# Mutating a minibinder against a bacterial phosphatase domain

The target is a tyrosine-specific protein phosphatase domain-containing protein from an Acidobacteriota bacterium.

Target sequence: MKCDCVLPNLFIGPDPRDEADFEQLQAMKITVILSLQSEDDVNTSEVLSRRKAATQRALTIYNVPVVDFDRADLRRKLRDCVGALDNLLKSGEIVYLHCTAGVSRSPTVAAAFLHWKLGWSIDDALSHVTAVRNCCPDGEVIRCEAAR

The binder is a helical minibinder of 63 residues.

Starting sequence: MSELERLQERLLRLINEYLREQGIEEPSEILREMILQAILSGDAEIAEHYIQRFERYAEEQRQ

Here is the predicted structure of the unmutated complex.
Amino acid sequence: MKCDCVLPNLFIGPDPRDEADFEQLQAMKITVILSLQSEDDVNTSEVLSRRKAATQRALTIYNVPVVDFDRADLRRKLRDCVGALDNLLKSGEIVYLHCTAGVSRSPTVAAAFLHWKLGWSIDDALSHVTAVRNCCPDGEVIRCEAAR
Amino acid sequence: MSELERLQERLLRLINEYLREQGIEEPSEILREMILQAILSGDAEIAEHYIQRFERYAEEQRQ
Repeated sequence: MKCDCVLPNLFIGPDPRDEADFEQLQAMKITVILSLQSEDDVNTSEVLSRRKAATQRALTIYNVPVVDFDRADLRRKLRDCVGALDNLLKSGEIVYLHCTAGVSRSPTVAAAFLHWKLGWSIDDALSHVTAVRNCCPDGEVIRCEAAR
Repeated sequence: MSELERLQERLLRLINEYLREQGIEEPSEILREMILQAILSGDAEIAEHYIQRFERYAEEQRQ
């Protein structure tokens, strides 16, 4: 599984699916998984199986569901996603922030965190996230919420 | 040709056939995003996921 380092305590990538993926996250010293997946991404059986695999390795999964391909839903939930991420990082966790492909939703939340919580310019935040991972964060969603 | 490349080409072919059937000249933002997710992920399982998501999307639009 291709996981990329945004900060020493923050990684982004695709959804962990099998036991080897959770073993990889454990070996990377990840302590918390923050999932942005919704019912459109995963079914109940997959969710239960993944929570079991995580629990067996002392990994806690938190979920702020964001509907894939729904810019309005991402915009509505962006502050909640960034707030949840900020709380976990401030508590000393090493966080794996993911969606399904690790291409849009999780890169957008990571860039918004760098911008709103760490004070980076939006351009620097977007440039950093795209430099560490082959991804496409939605800068317009971040700009729209910042303008509010 | 790798399995990943075959799945990516299949997604592009399915979307192009859909656009032609519907008389649409340019893909919508959601269709462009599906292509982008399947290509940038670099993962065959994720490419297959977006083929299934496209098939669900196309079925919903035809209703």

The site on the target is mostly loops, including Pro14, Arg17, Asp40, Asp41, Asp68, Phe69, Thr100, Ala101, Val103, Cys135 and Cys136. The binder meets it with helices 2 and 3 and the loop between them.

All structures and outcomes here are computational predictions, and none has been measured. Each variant is made from the running best, initially the starting design, and compared with it. Mutated residues always belong to the binder, and the partners they touch belong to the target.

## I30L/S41M/E45W/Y50E

Problem: Ile30 and Tyr50 rest on target Phe69, and Tyr50 hydrogen-bonds to Asp68. Ser41 grazes Ala101 and Val103, while Glu45 forms a salt bridge with Arg17. Does I30L/S41M/E45W/Y50E favour binding or disfavour it?

Solution: It strongly disfavours predicted binding, and no reliable complex emerges. Replacing an aromatic ring with a negative charge beside target Asp68 is one plausible cause.

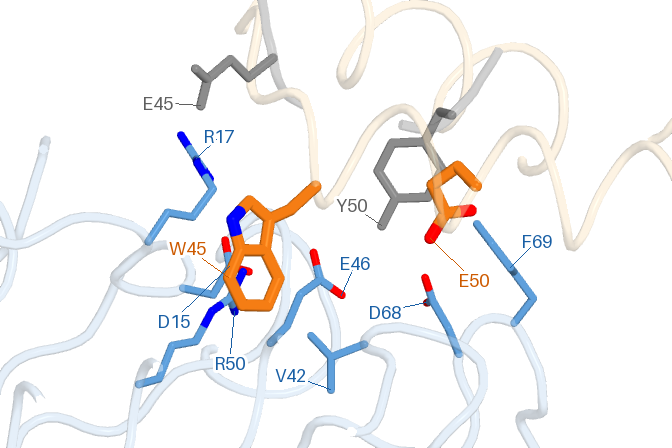
Y50E and E45W on the earlier pose near target Arg17, Asp68 and Phe69, with old side chains gray, new ones orange and target residues blue. In every panel, a dashed line is a polar contact in that particular model; only those that persist from model to model count as bonds in the text.

## Y50F

Problem: Tyr50, in helix 3, touches target Phe69 and hydrogen-bonds to Asp68. Does Y50F improve binding, or is it a liability?

Solution: It greatly improves predicted binding and becomes the running best. Phe50 contacts both Phe69 and Ala101, while binder Gln37 takes over the bond to Asp68. Dropping the hydroxyl probably suits the ring to this nonpolar patch.

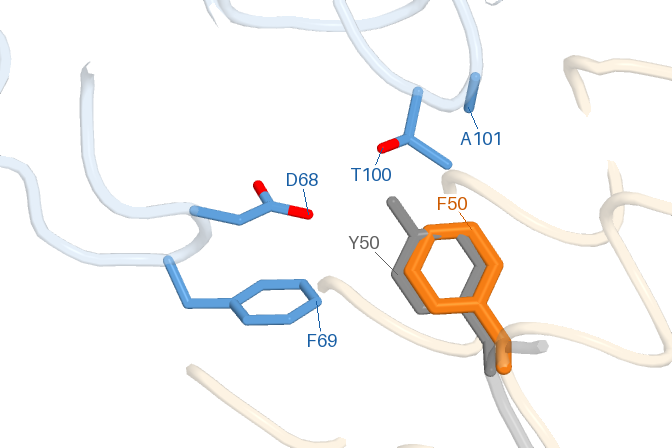
Y50F beside target Asp68, Phe69 and Ala101.

## E33P/L40Y/F50M/R56K

Problem: Glu33 and Phe50 lie against target Phe69, and Leu40 against Val103 and Cys135. Arg56 hydrogen-bonds to the Asp40 backbone. Is E33P/L40Y/F50M/R56K going to bind worse?

Solution: Yes, far worse in the model, which cannot place it reliably. Proline may distort helix 2, though the other mutations could contribute.

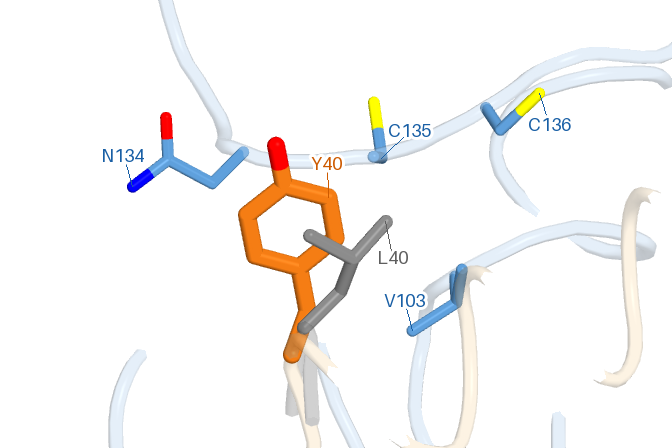
L40Y near target Val103 and Cys135.

## I30V/Q37K/F50L

Problem: Ile30 and Phe50 contact target Phe69. Gln37 bonds to Asp68 and touches Ala101 and Val103. Is complex formation favoured or disfavoured by I30V/Q37K/F50L?

Solution: Heavily disfavoured, by prediction, with no dependable docking. Smaller side chains may leave Phe69 poorly covered, and lysine brings charge to a partly nonpolar spot.

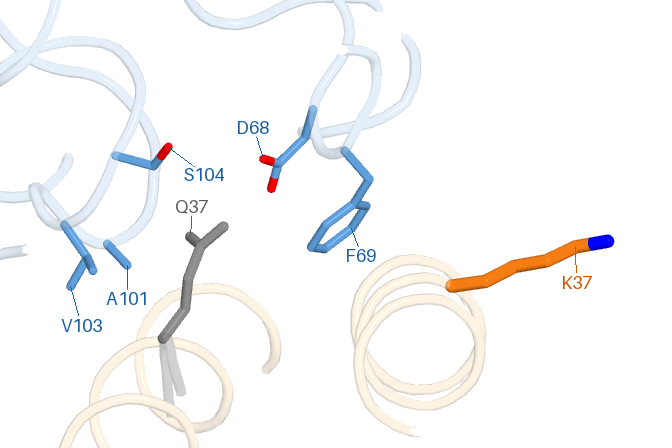
Q37K on the earlier pose near target Asp68, Ala101 and Val103.

## E45P

Problem: Glu45, early in helix 3, leans on target Arg17 but sits near the like-charged Asp18. Which way does E45P shift affinity?

Solution: Sharply downward, the model predicts, and the binding position becomes uncertain. Proline removes the repulsion, but its rigid backbone may not suit this position.

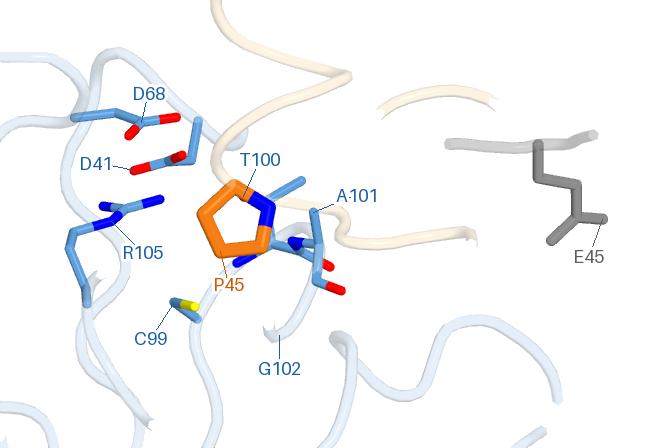
E45P on the earlier pose, with target Asp41, Thr100 and Ala101.

## E29K/M34D/Q37K/L40G

Problem: Along helix 2, Glu29 brushes target Arg71, Met34 touches Phe69, Gln37 bonds to Asp68, and Leu40 covers Val103 and Cys135. Does E29K/M34D/Q37K/L40G favour binding or disfavour it?

Solution: It strongly disfavours modelled binding, leaving no credible complex. Aspartate and glycine probably strip away hydrophobic contact, and both are poor helix formers.

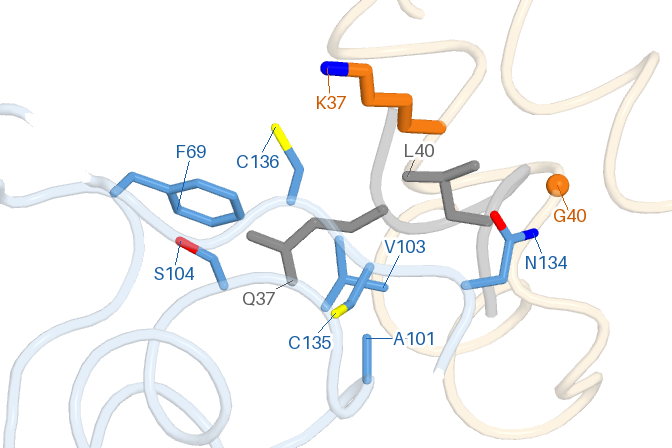
Q37K and L40G on the earlier pose near target Ala101, Val103 and Cys135.

## Q8A

Problem: Gln8, in helix 1, makes no lasting contact with the target. Does Q8A improve binding, or is it a liability?

Solution: It is a large predicted liability, and the binder is no longer placed with confidence. The contacts do not explain this.

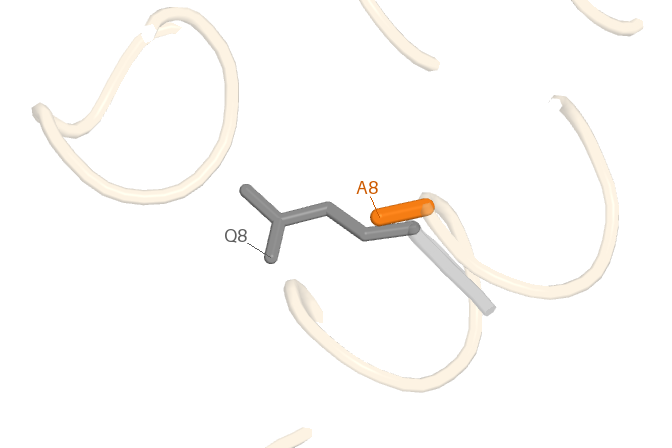
Q8A on the earlier pose, with no target residue close enough to draw.

## L7A/N16R/G42E/E45G

Problem: Leu7 and Asn16 in helix 1 and Gly42 in the loop have no steady partners. Glu45 touches target Arg17, close to Asp18. Is L7A/N16R/G42E/E45G going to bind worse?

Solution: No, it is predicted to bind better and becomes the running best. Glu42 forms a salt bridge with target Lys2, and binder Arg56 gains one with Asp40. Gly45 only skims Arg17, while Ala7 and Arg16 stay off the interface. The new charge pairs and relief of repulsion from Asp18 may help, but no mutation can be credited alone.

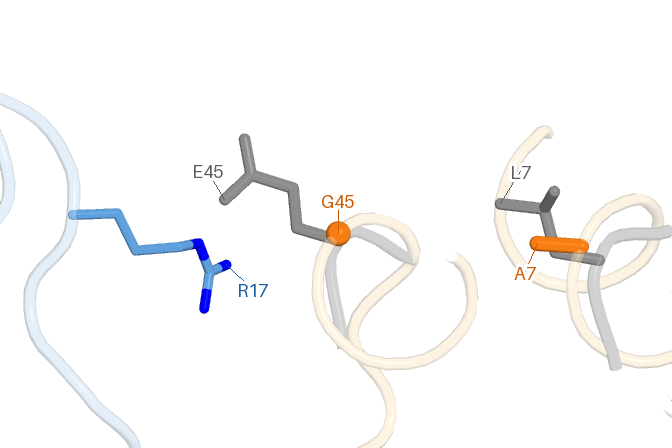
E45G and L7A, with target Arg17.

## R53K

Problem: Arg53, in helix 3, forms a salt bridge with target Asp40. Is complex formation favoured or disfavoured by R53K?

Solution: Strongly disfavoured in the prediction. Lys53 keeps the bridge, bonds to the Asp40 backbone and touches Phe69, but binder Arg56 loses both its links to Asp40. Lysine may be displacing its neighbour, so conserving charge is apparently not enough.

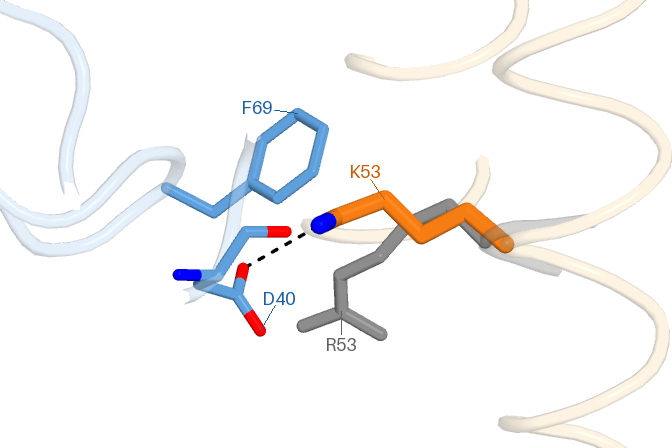
R53K beside target Asp40 and Phe69.

## I30F/L40A/D43S/H49E

Problem: Ile30 touches target Phe69, Leu40 meets Val103 and Cys135, Asp43 pairs with Arg17, and His49 rests on Asp41 and Thr100. Which way does I30F/L40A/D43S/H49E shift affinity?

Solution: Predicted affinity drops steeply, with no trustworthy arrangement. Alanine probably leaves a gap, and Glu49 may repel target Asp41.

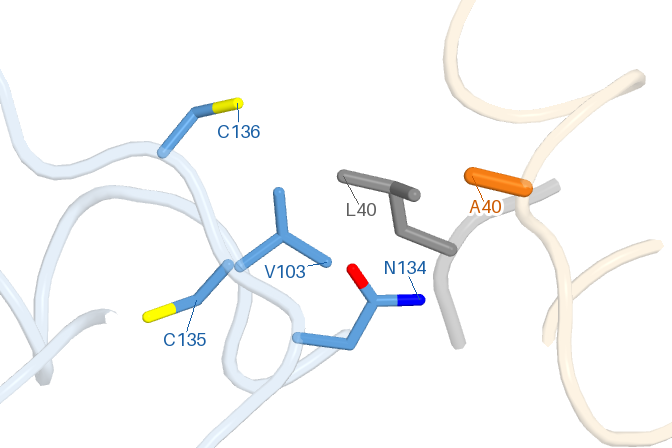
L40A on the earlier pose near target Val103 and Cys135.

## E33S/H49Q/R53Y

Problem: Glu33 lies on target Phe69, His49 on Asp41 and Thr100, and Arg53 pairs with Asp40. Does E33S/H49Q/R53Y favour binding or disfavour it?

Solution: It greatly disfavours computed binding, and no clear complex forms. Tyrosine cannot supply the salt bridge, and serine likely offers Phe69 less surface.

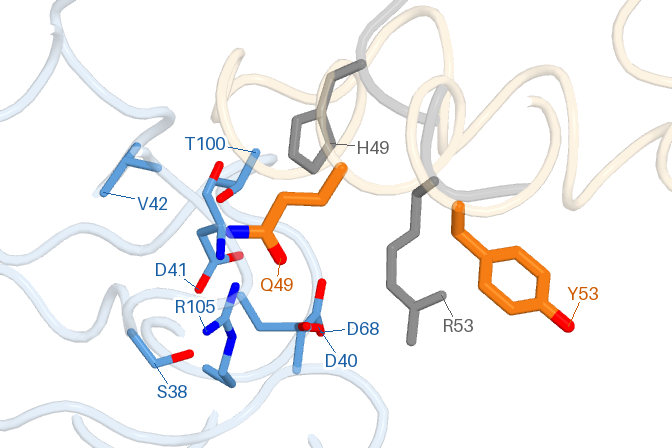
H49Q and R53Y on the earlier pose near target Asp40, Asp41 and Thr100.

## E33K/L40F/S41Q/G45V

Problem: Glu33 contacts target Phe69, and Leu40 contacts Val103 and Cys135. Ser41 lightly touches Ala101 and Val103, as Gly45 does Arg17. Does E33K/L40F/S41Q/G45V improve binding, or is it a liability?

Solution: It is a serious predicted liability, without a reliable fit. Three positions grow bulkier together, which may crowd the target's loops.

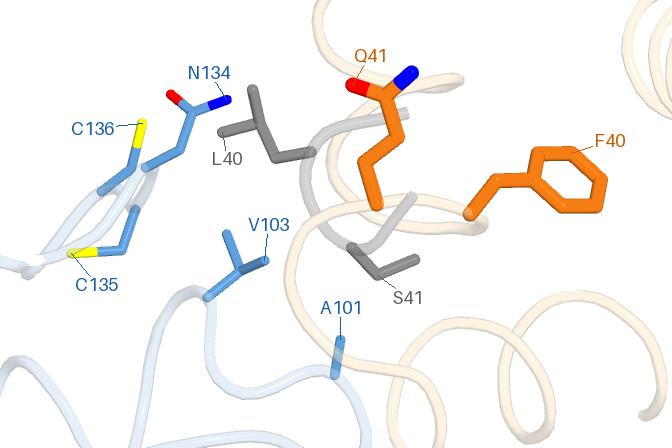
L40F and S41Q on the earlier pose near target Ala101, Val103 and Cys135.

## L36T

Problem: Leu36, in helix 2, sits against target Cys136. Is L36T going to bind worse?

Solution: No, about equally in the model, and the running best keeps leucine. Thr36 makes no steady contact, suggesting that the Cys136 interaction contributes little.

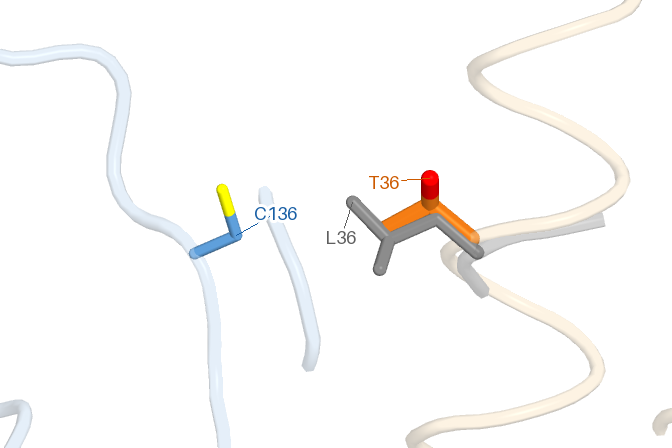
L36T near target Cys136.

## I30P/E42D/R53S/R56M

Problem: Ile30 touches target Phe69, Glu42 pairs with Lys2, and Arg53 and Arg56 both hold Asp40. Is complex formation favoured or disfavoured by I30P/E42D/R53S/R56M?

Solution: It is predicted to be heavily disfavoured, with no convincing placement. Losing both positive partners of Asp40 and putting proline in helix 2 are each plausible causes.

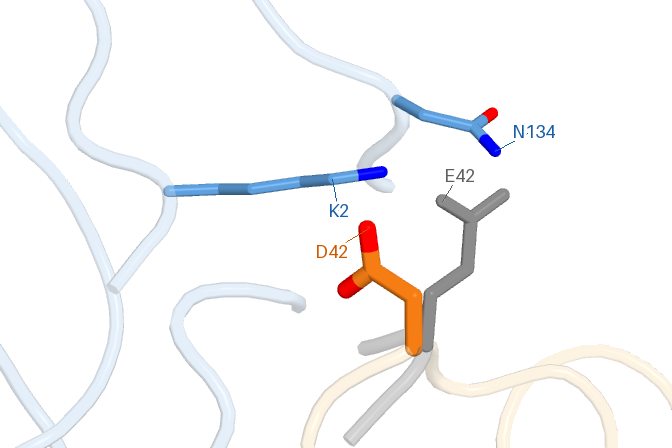
E42D on the earlier pose near target Lys2 and Asn134.

## Q37I/R53N/R56W

Problem: Gln37 contacts target Ala101 and Val103, while Arg53 and Arg56 form salt bridges with Asp40. Which way does Q37I/R53N/R56W shift affinity?

Solution: Far downward, by computation, and docking becomes unreliable. Neutral replacements cannot balance Asp40's charge, and branched isoleucine may fit poorly.

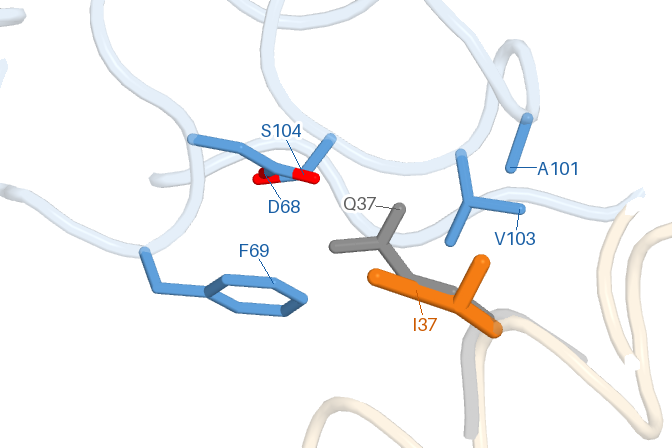
Q37I on the earlier pose near target Asp68, Ala101 and Val103.

## L4A/L12R/A47T

Problem: Leu4 and Leu12 in helix 1 and Ala47 in helix 3 have no regular contact with the target. Does L4A/L12R/A47T favour binding or disfavour it?

Solution: It favours predicted binding and becomes the running best. The new residues also stay off the target. Binder Arg53 gains contact with Phe69, but Gln37 leaves Ala101, and the salt bridges from Asp43 to Arg17 and Arg56 to Asp40 disappear. The helices may settle differently, though the contacts do not clearly explain the gain.

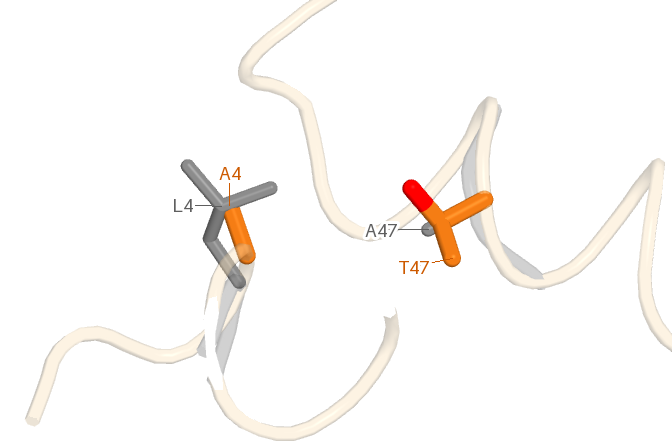
L4A and A47T, with no target residue close enough to draw.

## E33V/L40N/H49T

Problem: Glu33 meets target Phe69, Leu40 meets Val103 and Cys135, and His49 meets Asp41 and Thr100. Does E33V/L40N/H49T improve binding, or is it a liability?

Solution: It is a major liability in the model, which finds no secure fit. Polar asparagine probably suits Val103 poorly, and the other shortened side chains may fall short of their partners.

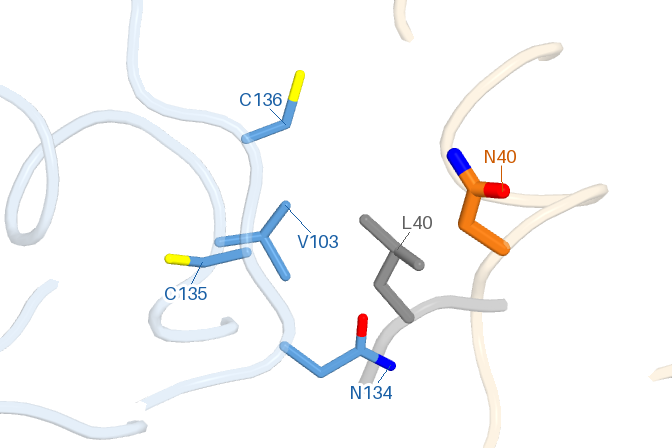
L40N on the earlier pose near target Val103 and Cys135.

## E33F/L36N/Q37M/E42N

Problem: Glu33 touches target Phe69 and Leu36 touches Cys136. Gln37 bonds to Asp68, and Glu42 pairs with Lys2. Is E33F/L36N/Q37M/E42N going to bind worse?

Solution: Yes, much worse by prediction, with its position unresolved. Methionine cannot replace the hydrogen bond, nor asparagine the salt bridge, and either loss might matter.

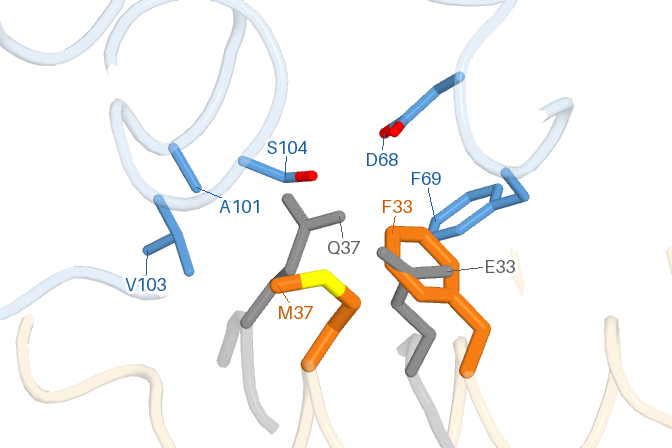
Q37M and E33F on the earlier pose near target Asp68, Phe69 and Val103.

## E33N/Q37M/L40Y/G45E

Problem: Glu33 lies on target Phe69, Gln37 bonds to Asp68, and Leu40 covers Val103 and Cys135. The Gly45 backbone hydrogen-bonds to Arg17. Is complex formation favoured or disfavoured by E33N/Q37M/L40Y/G45E?

Solution: Strongly disfavoured, the model suggests, with no reliable complex. The Asp68 bond is forfeited, tyrosine may be too large, and glutamate may restore repulsion from target Asp18.

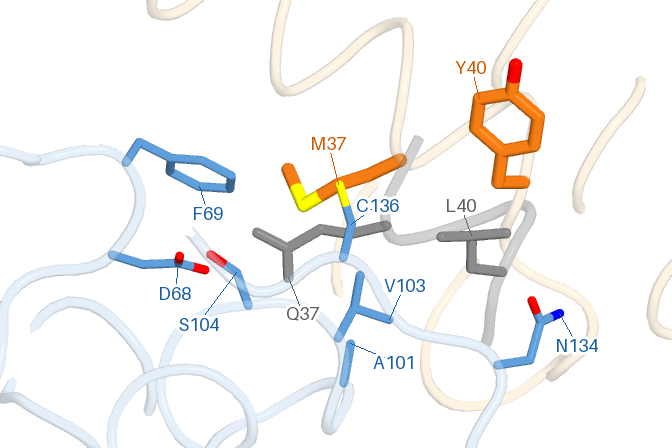
Q37M and L40Y on the earlier pose near target Asp68, Val103 and Cys136.

## What the target wants from a binder

The overall best combines Y50F, L7A/N16R/G42E/E45G and L4A/L12R/A47T. It has a confidently modelled interface and is predicted to bind far better than the starting design.

Final sequence: MSEAERAQERLRRLIREYLREQGIEEPSEILREMILQAILSEDAGITEHFIQRFERYAEEQRQ

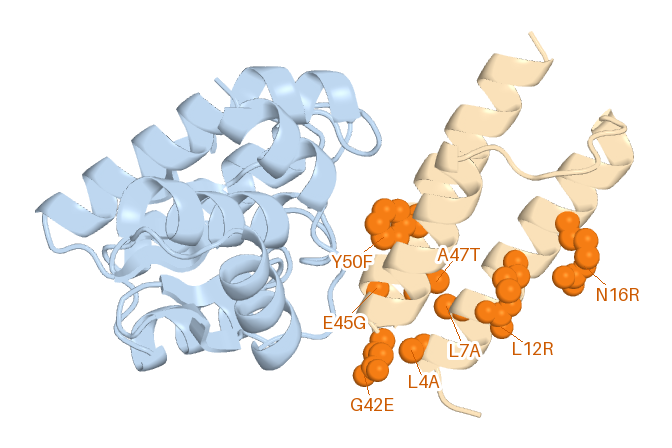
The final complex, with the target pale blue, the binder pale orange and side chains that differ from the start as orange spheres.

The predictions favour a largely nonpolar centre. Binder Ile30, Met34, Phe50 and Glu33, probably through its carbon chain, surround target Phe69. At position 50, phenylalanine is clearly preferred to tyrosine. Binder Ile46 meets Pro14 and Ala101, and Leu40 supplies a medium-sized hydrophobic group for Val103 and Cys135. Position 36 tolerates threonine.

Around that centre, the predictions favour polar partners from the binder: Gln37 for target Asp68, acidic Glu42 for Lys2, His49 for Asp41 and Thr100, and arginines at 53 and 56 for Asp40. Small Gly45 lets its backbone meet Arg17. Most of these positions were changed only in groups, so their individual requirements remain inferences.

The predictions argue against proline at 45, lysine at 53 and, for unclear reasons, alanine at 8. More tentatively, they favour avoiding proline in helix 2, negative charges facing the target's aspartates, and changes to the size or polarity of Leu40.